User: My target is a bacterial toxin of the RelE/ParE family, from a type II toxin-antitoxin system. Where does this nanobody sit on it?

Target: MYKIEYLPCALDDLKEIAGYIMDKLDNPIAAENLVKEIVEKVDLLSDFPYSAPCYMPIKSLTHEYRKLLVKNYFIFYKVNETEKTVTVARIIYARRNIGTLLENT

Starting nanobody: EVQLVESGGGVVQPGGSLRLSCAASGFTFSRYFMSWVRQAPGKGPEWVSSIFFGNSVALYADSVKGRFTISRDNSKNTLYLQMNSLRPEDTALYYCAKELYYGSGRDYSSQGTLVTVSS

Structure prediction before any mutation:
Amino acid sequence: MYKIEYLPCALDDLKEIAGYIMDKLDNPIAAENLVKEIVEKVDLLSDFPYSAPCYMPIKSLTHEYRKLLVKNYFIFYKVNETEKTVTVARIIYARRNIGTLLENT
Amino acid sequence: EVQLVESGGGVVQPGGSLRLSCAASGFTFSRYFMSWVRQAPGKGPEWVSSIFFGNSVALYADSVKGRFTISRDNSKNTLYLQMNSLRPEDTALYYCAKELYYGSGRDYSSQGTLVTVSS
């Protein structure tokens, strides 16, 4: 079983995502449900750390990052096989949903 | 004005338990994430745990996972940290903090509560 850890910037990303929903939408139920789903899907990586596809940046120097999709958010994480650790680096709004909406218009 | 007052610290033997409380006022408690942060003598601040708006989502530093439990009672505006299986390295001044919606800053208490784990 792999340990799950979040970098400080990933914790800040979660805080901002939920904070936006609270601040702009005044919807604590939706904010908590979204964060819960993200955390639950990330927790599955403790058993299935390689289940999400590799993220291949332009440099393509390594396949260190993997990209998990939860709702409209990408969770970028790395797997350290030696330490048996999954490290969540960032949680970023997925622009793919914007592109999908334009396609369906 | 945000006010956070911790209590429940003390001296305990290794393997012991303590429960910290943090009474909050000056803001709508249920609308904010809350955190515990600790500072050991001569060291910088270390994030311990965060809890979201209710008791269904909590995150923990790896060093305390399985031993500490964060919780909140929104009807009493109170944050808790149940600390079990305490170790000497858990010795620190413990602060509760209100997380801001944006940026990396927090609103901390001014004092904290001291936990000392020693035989």

Advisor: Mainly on two helical stretches of the target, one bearing K15, A18, G19 and M22, the other E32, V35 and K36, with D26 in the loop between. Numbering is sequential along each chain, not an antibody scheme. All structures and effects on binding here are computed predictions, not measurements. Each design is compared with the parent, the best one so far.

User: What does Y101L do in the binder?

Advisor: Y101 lies against target G19, M22 and D23. With leucine, the modelled interface deteriorates. Only the G19 contact survives, suggesting that the smaller side chain cannot span this patch.

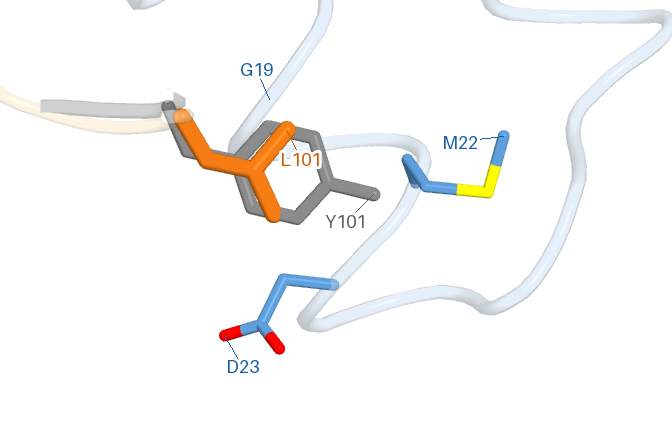
Y101L beside target G19, M22 and D23, with the old side chain gray, the new one orange and target residues blue. These views use one predicted model apiece and draw its polar contacts as dashes; a bond that most other predictions lack is treated as absent in the text.

User: And S56Y with G103E?

Advisor: S56 hydrogen-bonds to target E32, and the G103 backbone to target K15. The modelled interface deteriorates sharply, and the nanobody has no reliable placement. Either larger side chain might crowd the site, but their effects cannot be separated.

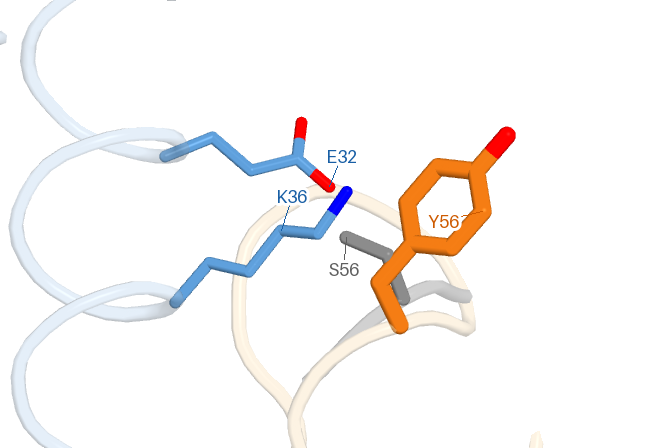
S56Y with target E32 and K36.

User: How about G54V with S104D?

Advisor: The G54 backbone hydrogen-bonds to target E32, while S104 only grazes target D12 and K15. The modelled interface is about the same, so the parent stays. V54 keeps the bond and reaches target P28, and D104 has no lasting contact. Losses elsewhere, including binder R31's bond to the target M22 backbone, may offset the gain.

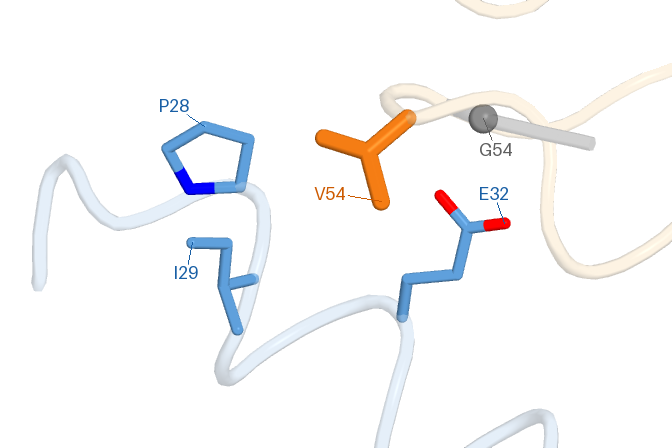
G54V near target P28, I29 and E32.

User: What happens with F52Y and S104Y?

Advisor: F52 rests on target L14 and V35, and S104 skims target D12 and K15. This pair makes the modelled interface deteriorate. Y52 touches target A18 and V35, Y104 hardly reaches D12, and binder Y101 loses target D23. Either change could be responsible.

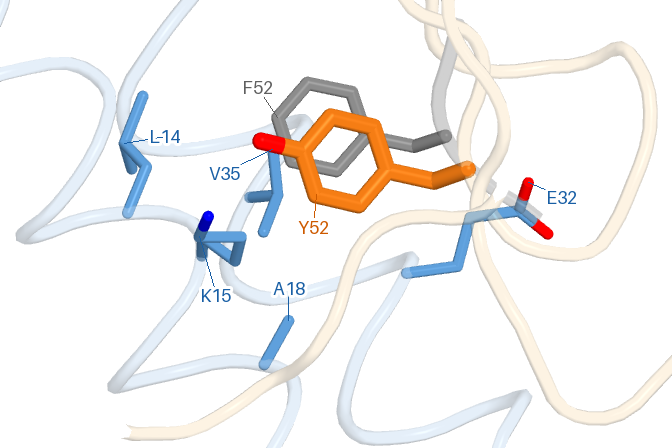
F52Y among target L14, K15, A18, E32 and V35.

User: What about R31G?

Advisor: R31 forms a salt bridge with target D26, leans on target M22 and hydrogen-bonds to its backbone. The modelled interface deteriorates greatly, leaving no trustworthy arrangement of the complex. Glycine has no side chain to supply charge or packing, so an anchor is probably lost.

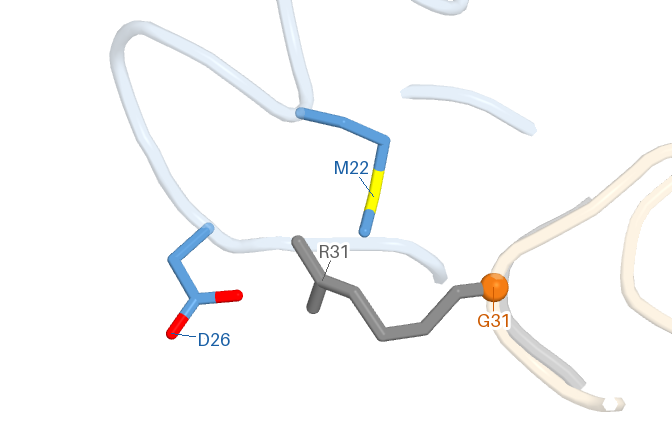
R31G beside target M22 and D26.

User: And Y102K with S104T?

Advisor: Y102 contacts target E16, and S104 brushes target D12 and K15. Here the modelled interface deteriorates. K102 finds no stable partner despite the acidic residues nearby, while T104 stays marginal. Losing the ring is a plausible cause, though this design does not isolate it.

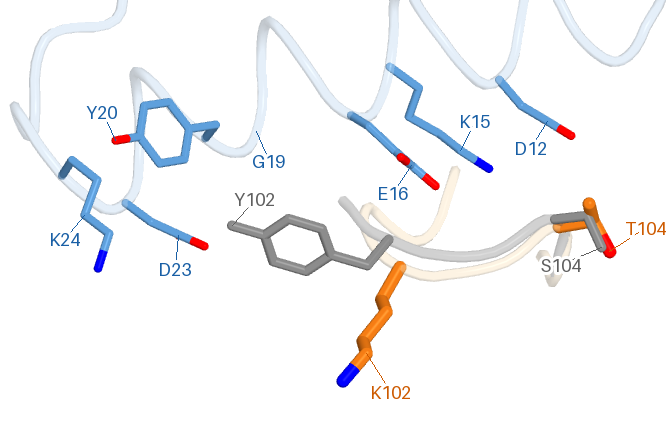
Y102K and S104T with target residues including D12, K15, E16 and Y20.

User: How do L59V and E99W fare?

Advisor: L59 touches target Y6 and V39, and E99 lies along target K15, forming a salt bridge. The modelled interface deteriorates severely, and the binder's position becomes uncertain. Tryptophan removes a charge pair and valine shortens a hydrophobic contact, so either could contribute.

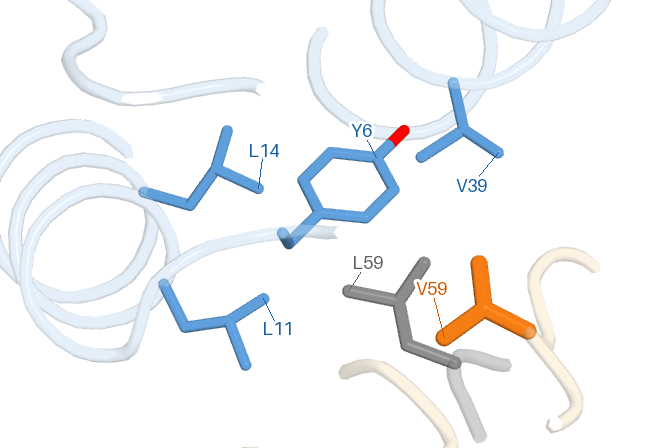
L59V near target Y6, L11, L14 and V39.

User: What does Y101W do?

Advisor: The tyrosine covers target G19, M22 and D23. With tryptophan the modelled interface improves, and this design becomes the parent. W101 touches the same residues, while binder F52 gains target A18 and binder F53 trades target E32 for P28. A helical glycine such as G19 leaves room for a broad ring, which may explain why tryptophan beats tyrosine and leucine falls short.

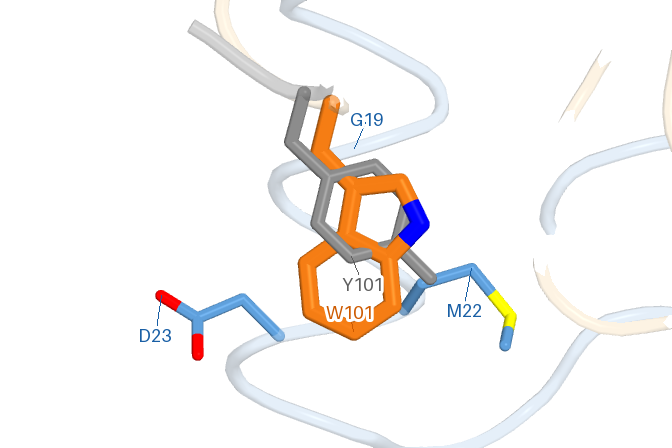
Y101W against target G19, M22 and D23.

User: What about F33D?

Advisor: In this parent, F33 touches target K15. The modelled interface holds level, and the change is not kept. D33 scarcely reaches the lysine and forms no salt bridge. The ring seems to contribute little.

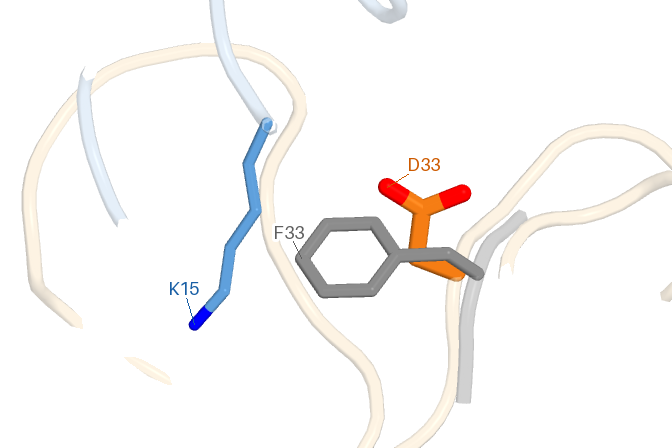
F33D beside target K15.

User: And G54S?

Advisor: G54 bonds to target E32 through its backbone. There is little difference in the modelled interface, so glycine stays. Serine adds a side-chain hydrogen bond to E32, but binder S56 loses its backbone bond there, so the bonding may simply be redistributed.

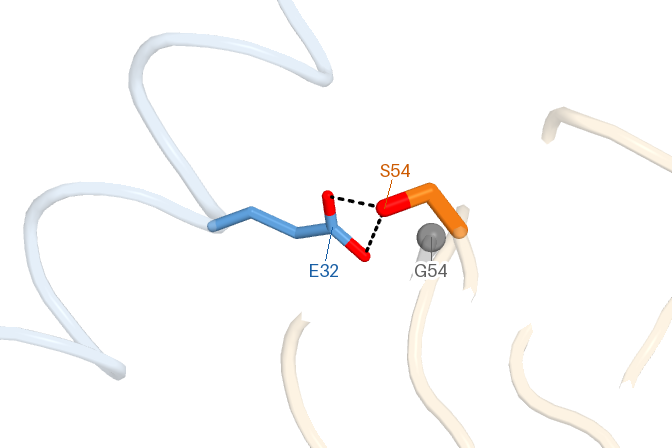
G54S beside target E32.

User: What happens with N55G and S56V?

Advisor: N55 only skims target E32, while S56 rests against it and offers a backbone hydrogen bond. The modelled interface improves, and both changes carry forward. The backbone of binder residues 54 to 57 now bonds to E32, and V56 also touches target K36. Glycine's flexibility may help the loop cradle the carboxylate while valine adds packing, but neither can be credited alone.

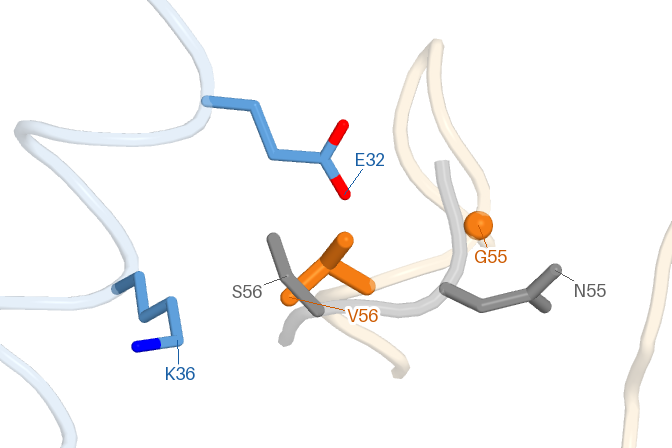
N55G and S56V with target E32 and K36.

User: How about F33V with L100N?

Advisor: F33 now contacts target K15 and A18, whereas L100 has no consistent partner. Together the changes improve the modelled interface, giving a new parent. Neither new residue holds a steady target contact, and binder R106 comes near the like-charged target K15. The contacts do not explain this gain.

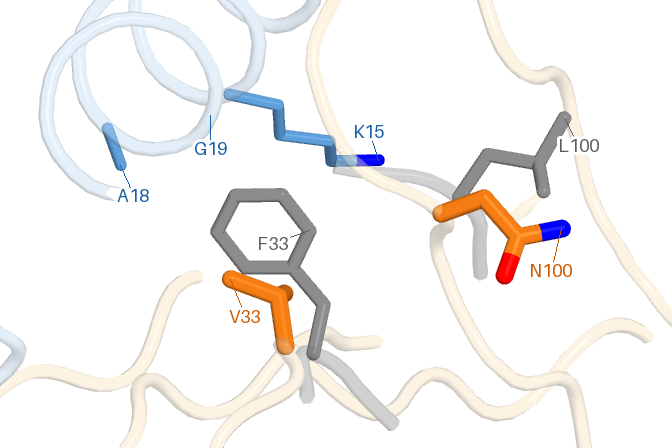
F33V and L100N near target K15, A18 and G19.

User: And V57R with Y102T?

Advisor: V57 sits against target E32 and K36, with a backbone bond to E32, and Y102 now rests on target Y20. The modelled interface deteriorates heavily, with no dependable binding arrangement. Arginine near K36 may be repelled, and threonine gives up an aromatic contact, but the share of each is unknown.

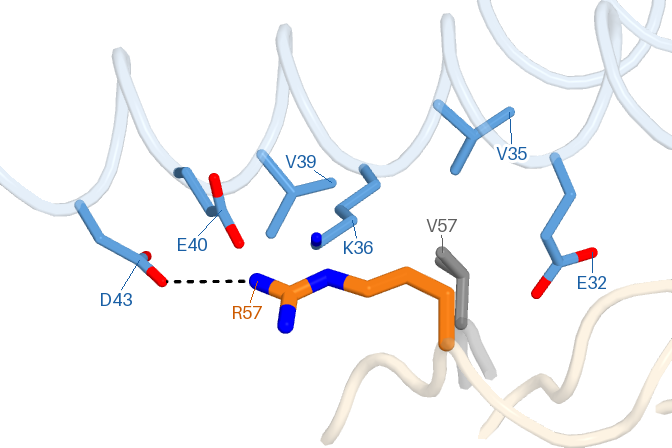
V57R with target residues including E32, V35, K36 and V39.

User: What does G54N do?

Advisor: G54 supplies a backbone bond to target E32. The modelled interface is essentially unchanged, and the parent stays. Asparagine makes the same bond, as valine and serine do, which suggests that the backbone matters more here than the side chain.

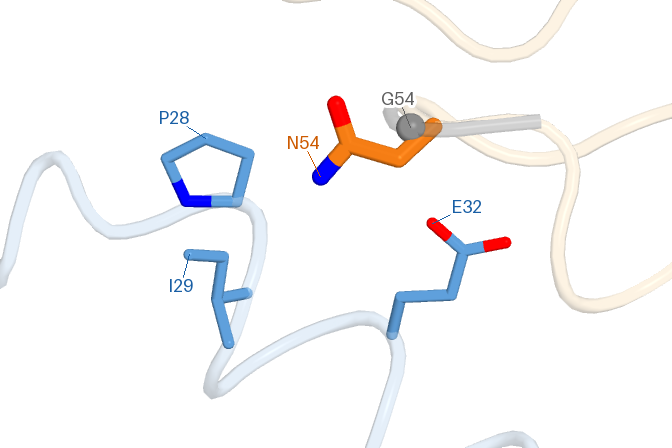
G54N near target P28, I29 and E32.

User: How do R31K and S50Y fare?

Advisor: R31 touches target M22 and pairs with D26, and S50 hydrogen-bonds to target K15. The modelled interface stays much as it is, so neither change is kept. K31 preserves the packing and salt bridge, while Y50 keeps the bond and lies against target L11 and K15. Set beside R31G, this suggests that a long, positive side chain is what position 31 needs.

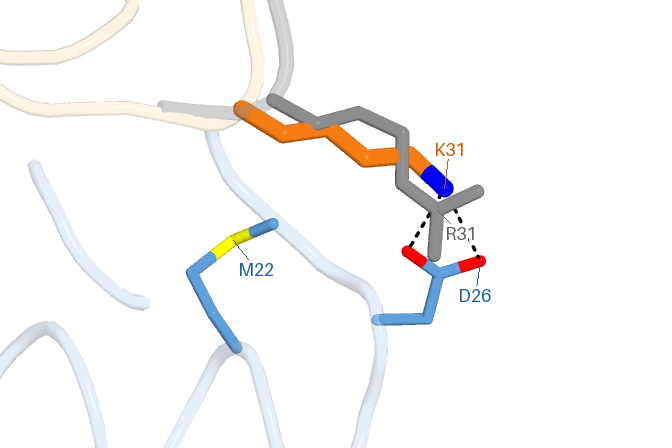
R31K beside target M22 and D26.

User: What about L59P?

Advisor: In this parent, L59 contacts target L11 and L14. Proline makes the modelled interface deteriorate. It touches target Y6, L11 and V39, but binder V57 loses its hold on target E32 and K36. Proline's constrained backbone and missing amide hydrogen may distort the neighbouring segment.

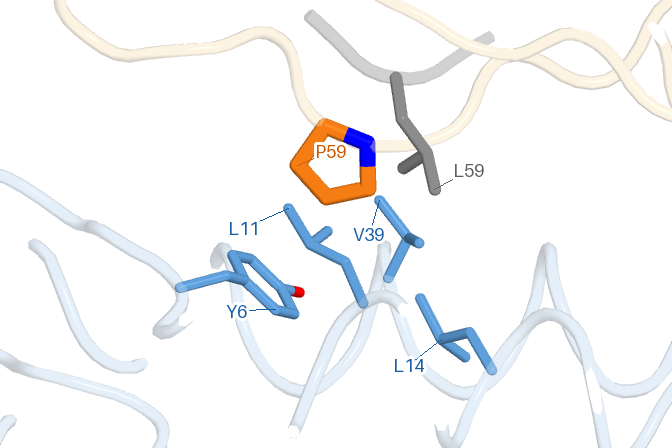
L59P among target Y6, L11, L14 and V39.

User: And Y102M?

Advisor: Y102 leans on target Y20. The modelled interface deteriorates with methionine, which settles on no target residue. Designs with lysine or threonine here also lose ground, so a flat ring probably suits this surface better.

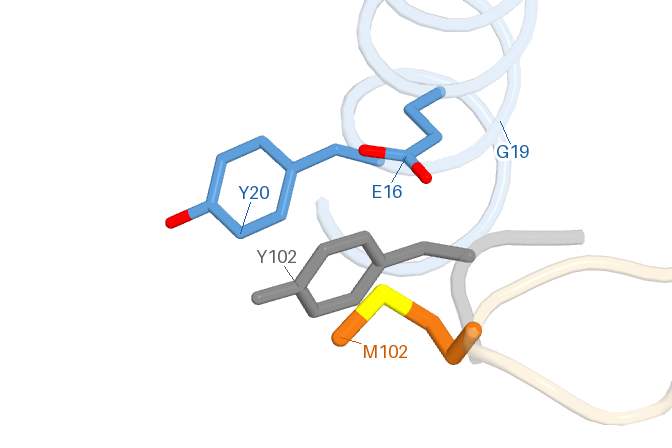
Y102M near target E16, G19 and Y20.

User: What does F52Y do by itself?

Advisor: F52 now lies among target K15, A18, E32 and V35. The modelled interface improves, and the change is kept. Y52 retains that packing and adds a hydrogen bond to the K15 backbone, a likely source of the gain. Elsewhere, binder D62 regains a salt bridge with target K3 and binder R106 is no longer close to K15, although binder S50 loses its bond to that lysine. The earlier setback with F52Y may reflect the accompanying S104Y or the different parent.

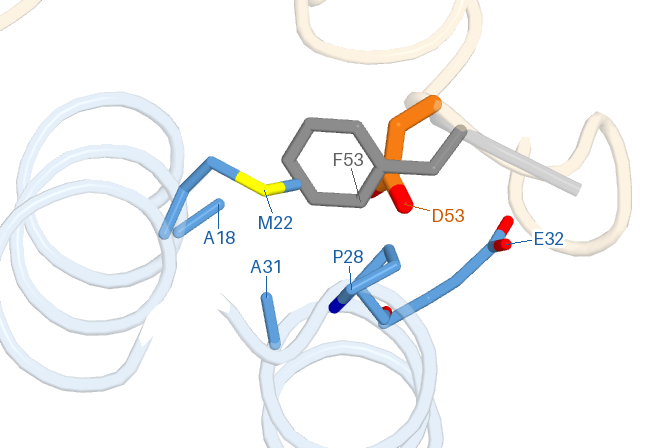
F52Y among target L11, L14, K15, A18, E32 and V35.

User: And F53D, which comes just before that change, on the parent that still has F52?

Advisor: There, F53 nestles among target A18, M22, P28 and A31. The modelled interface deteriorates steeply, so the change is dropped and F52Y is made with F53 intact. D53 keeps only the M22 contact and sits near the negative target E32. Lost hydrophobic packing and charge repulsion probably both contribute.

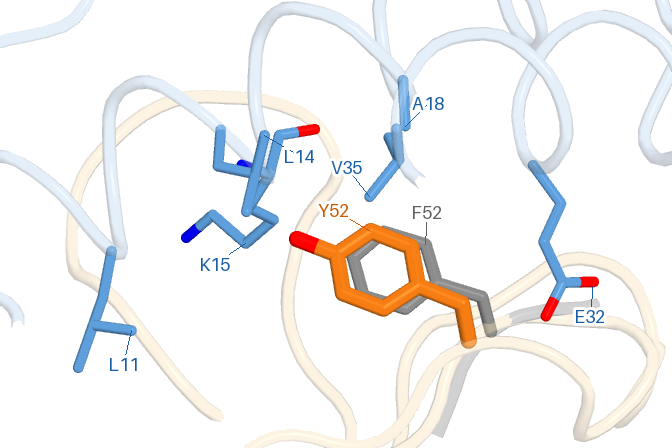
F52Y among target K15, A18, E32 and V35.

User: Which design is best overall?

Advisor: The one combining F33V, F52Y, N55G, S56V, L100N and Y101W. Its modelled interface improves greatly on the start and is predicted with confidence.

Its sequence is: EVQLVESGGGVVQPGGSLRLSCAASGFTFSRYVMSWVRQAPGKGPEWVSSIYFGGVVALYADSVKGRFTISRDNSKNTLYLQMNSLRPEDTALYYCAKENWYGSGRDYSSQGTLVTVSS

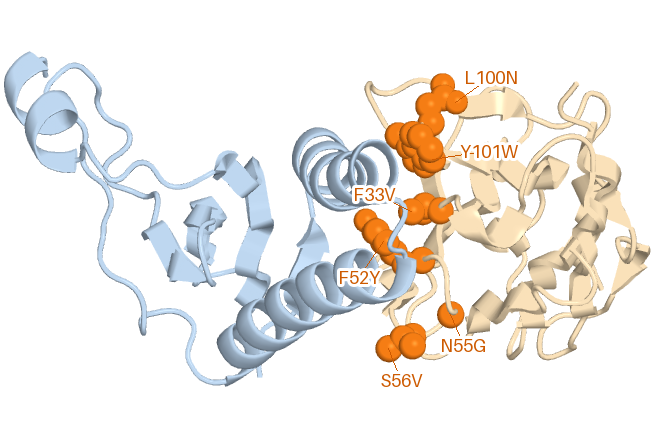
The whole final complex, with the target pale blue, the binder pale orange and side chains that differ from the start as orange spheres.

User: What does this target want from a binder?

Advisor: The predictions favor aromatic side chains over the helices: binder Y52 between target K15 and V35, F53 on the hydrophobic patch around A18 and M22, W101 over G19, and Y102 against Y20. They also favor complementary charges, with binder arginine or lysine at 31 facing target D26, E99 facing K15, and D62 facing K3.

Target E32 is held by the backbone of binder residues 54 to 57. Position 54 tolerates several side chains, while G55 and V56 are favored as a pair, as are V33 and N100 for less clear reasons.

The predictions argue against an acid at binder position 53, glycine at 31, proline at 59, and losing the ring at 101 or 102. Y56, R57, W99 and E103 also deserve caution, though each appears only alongside another change.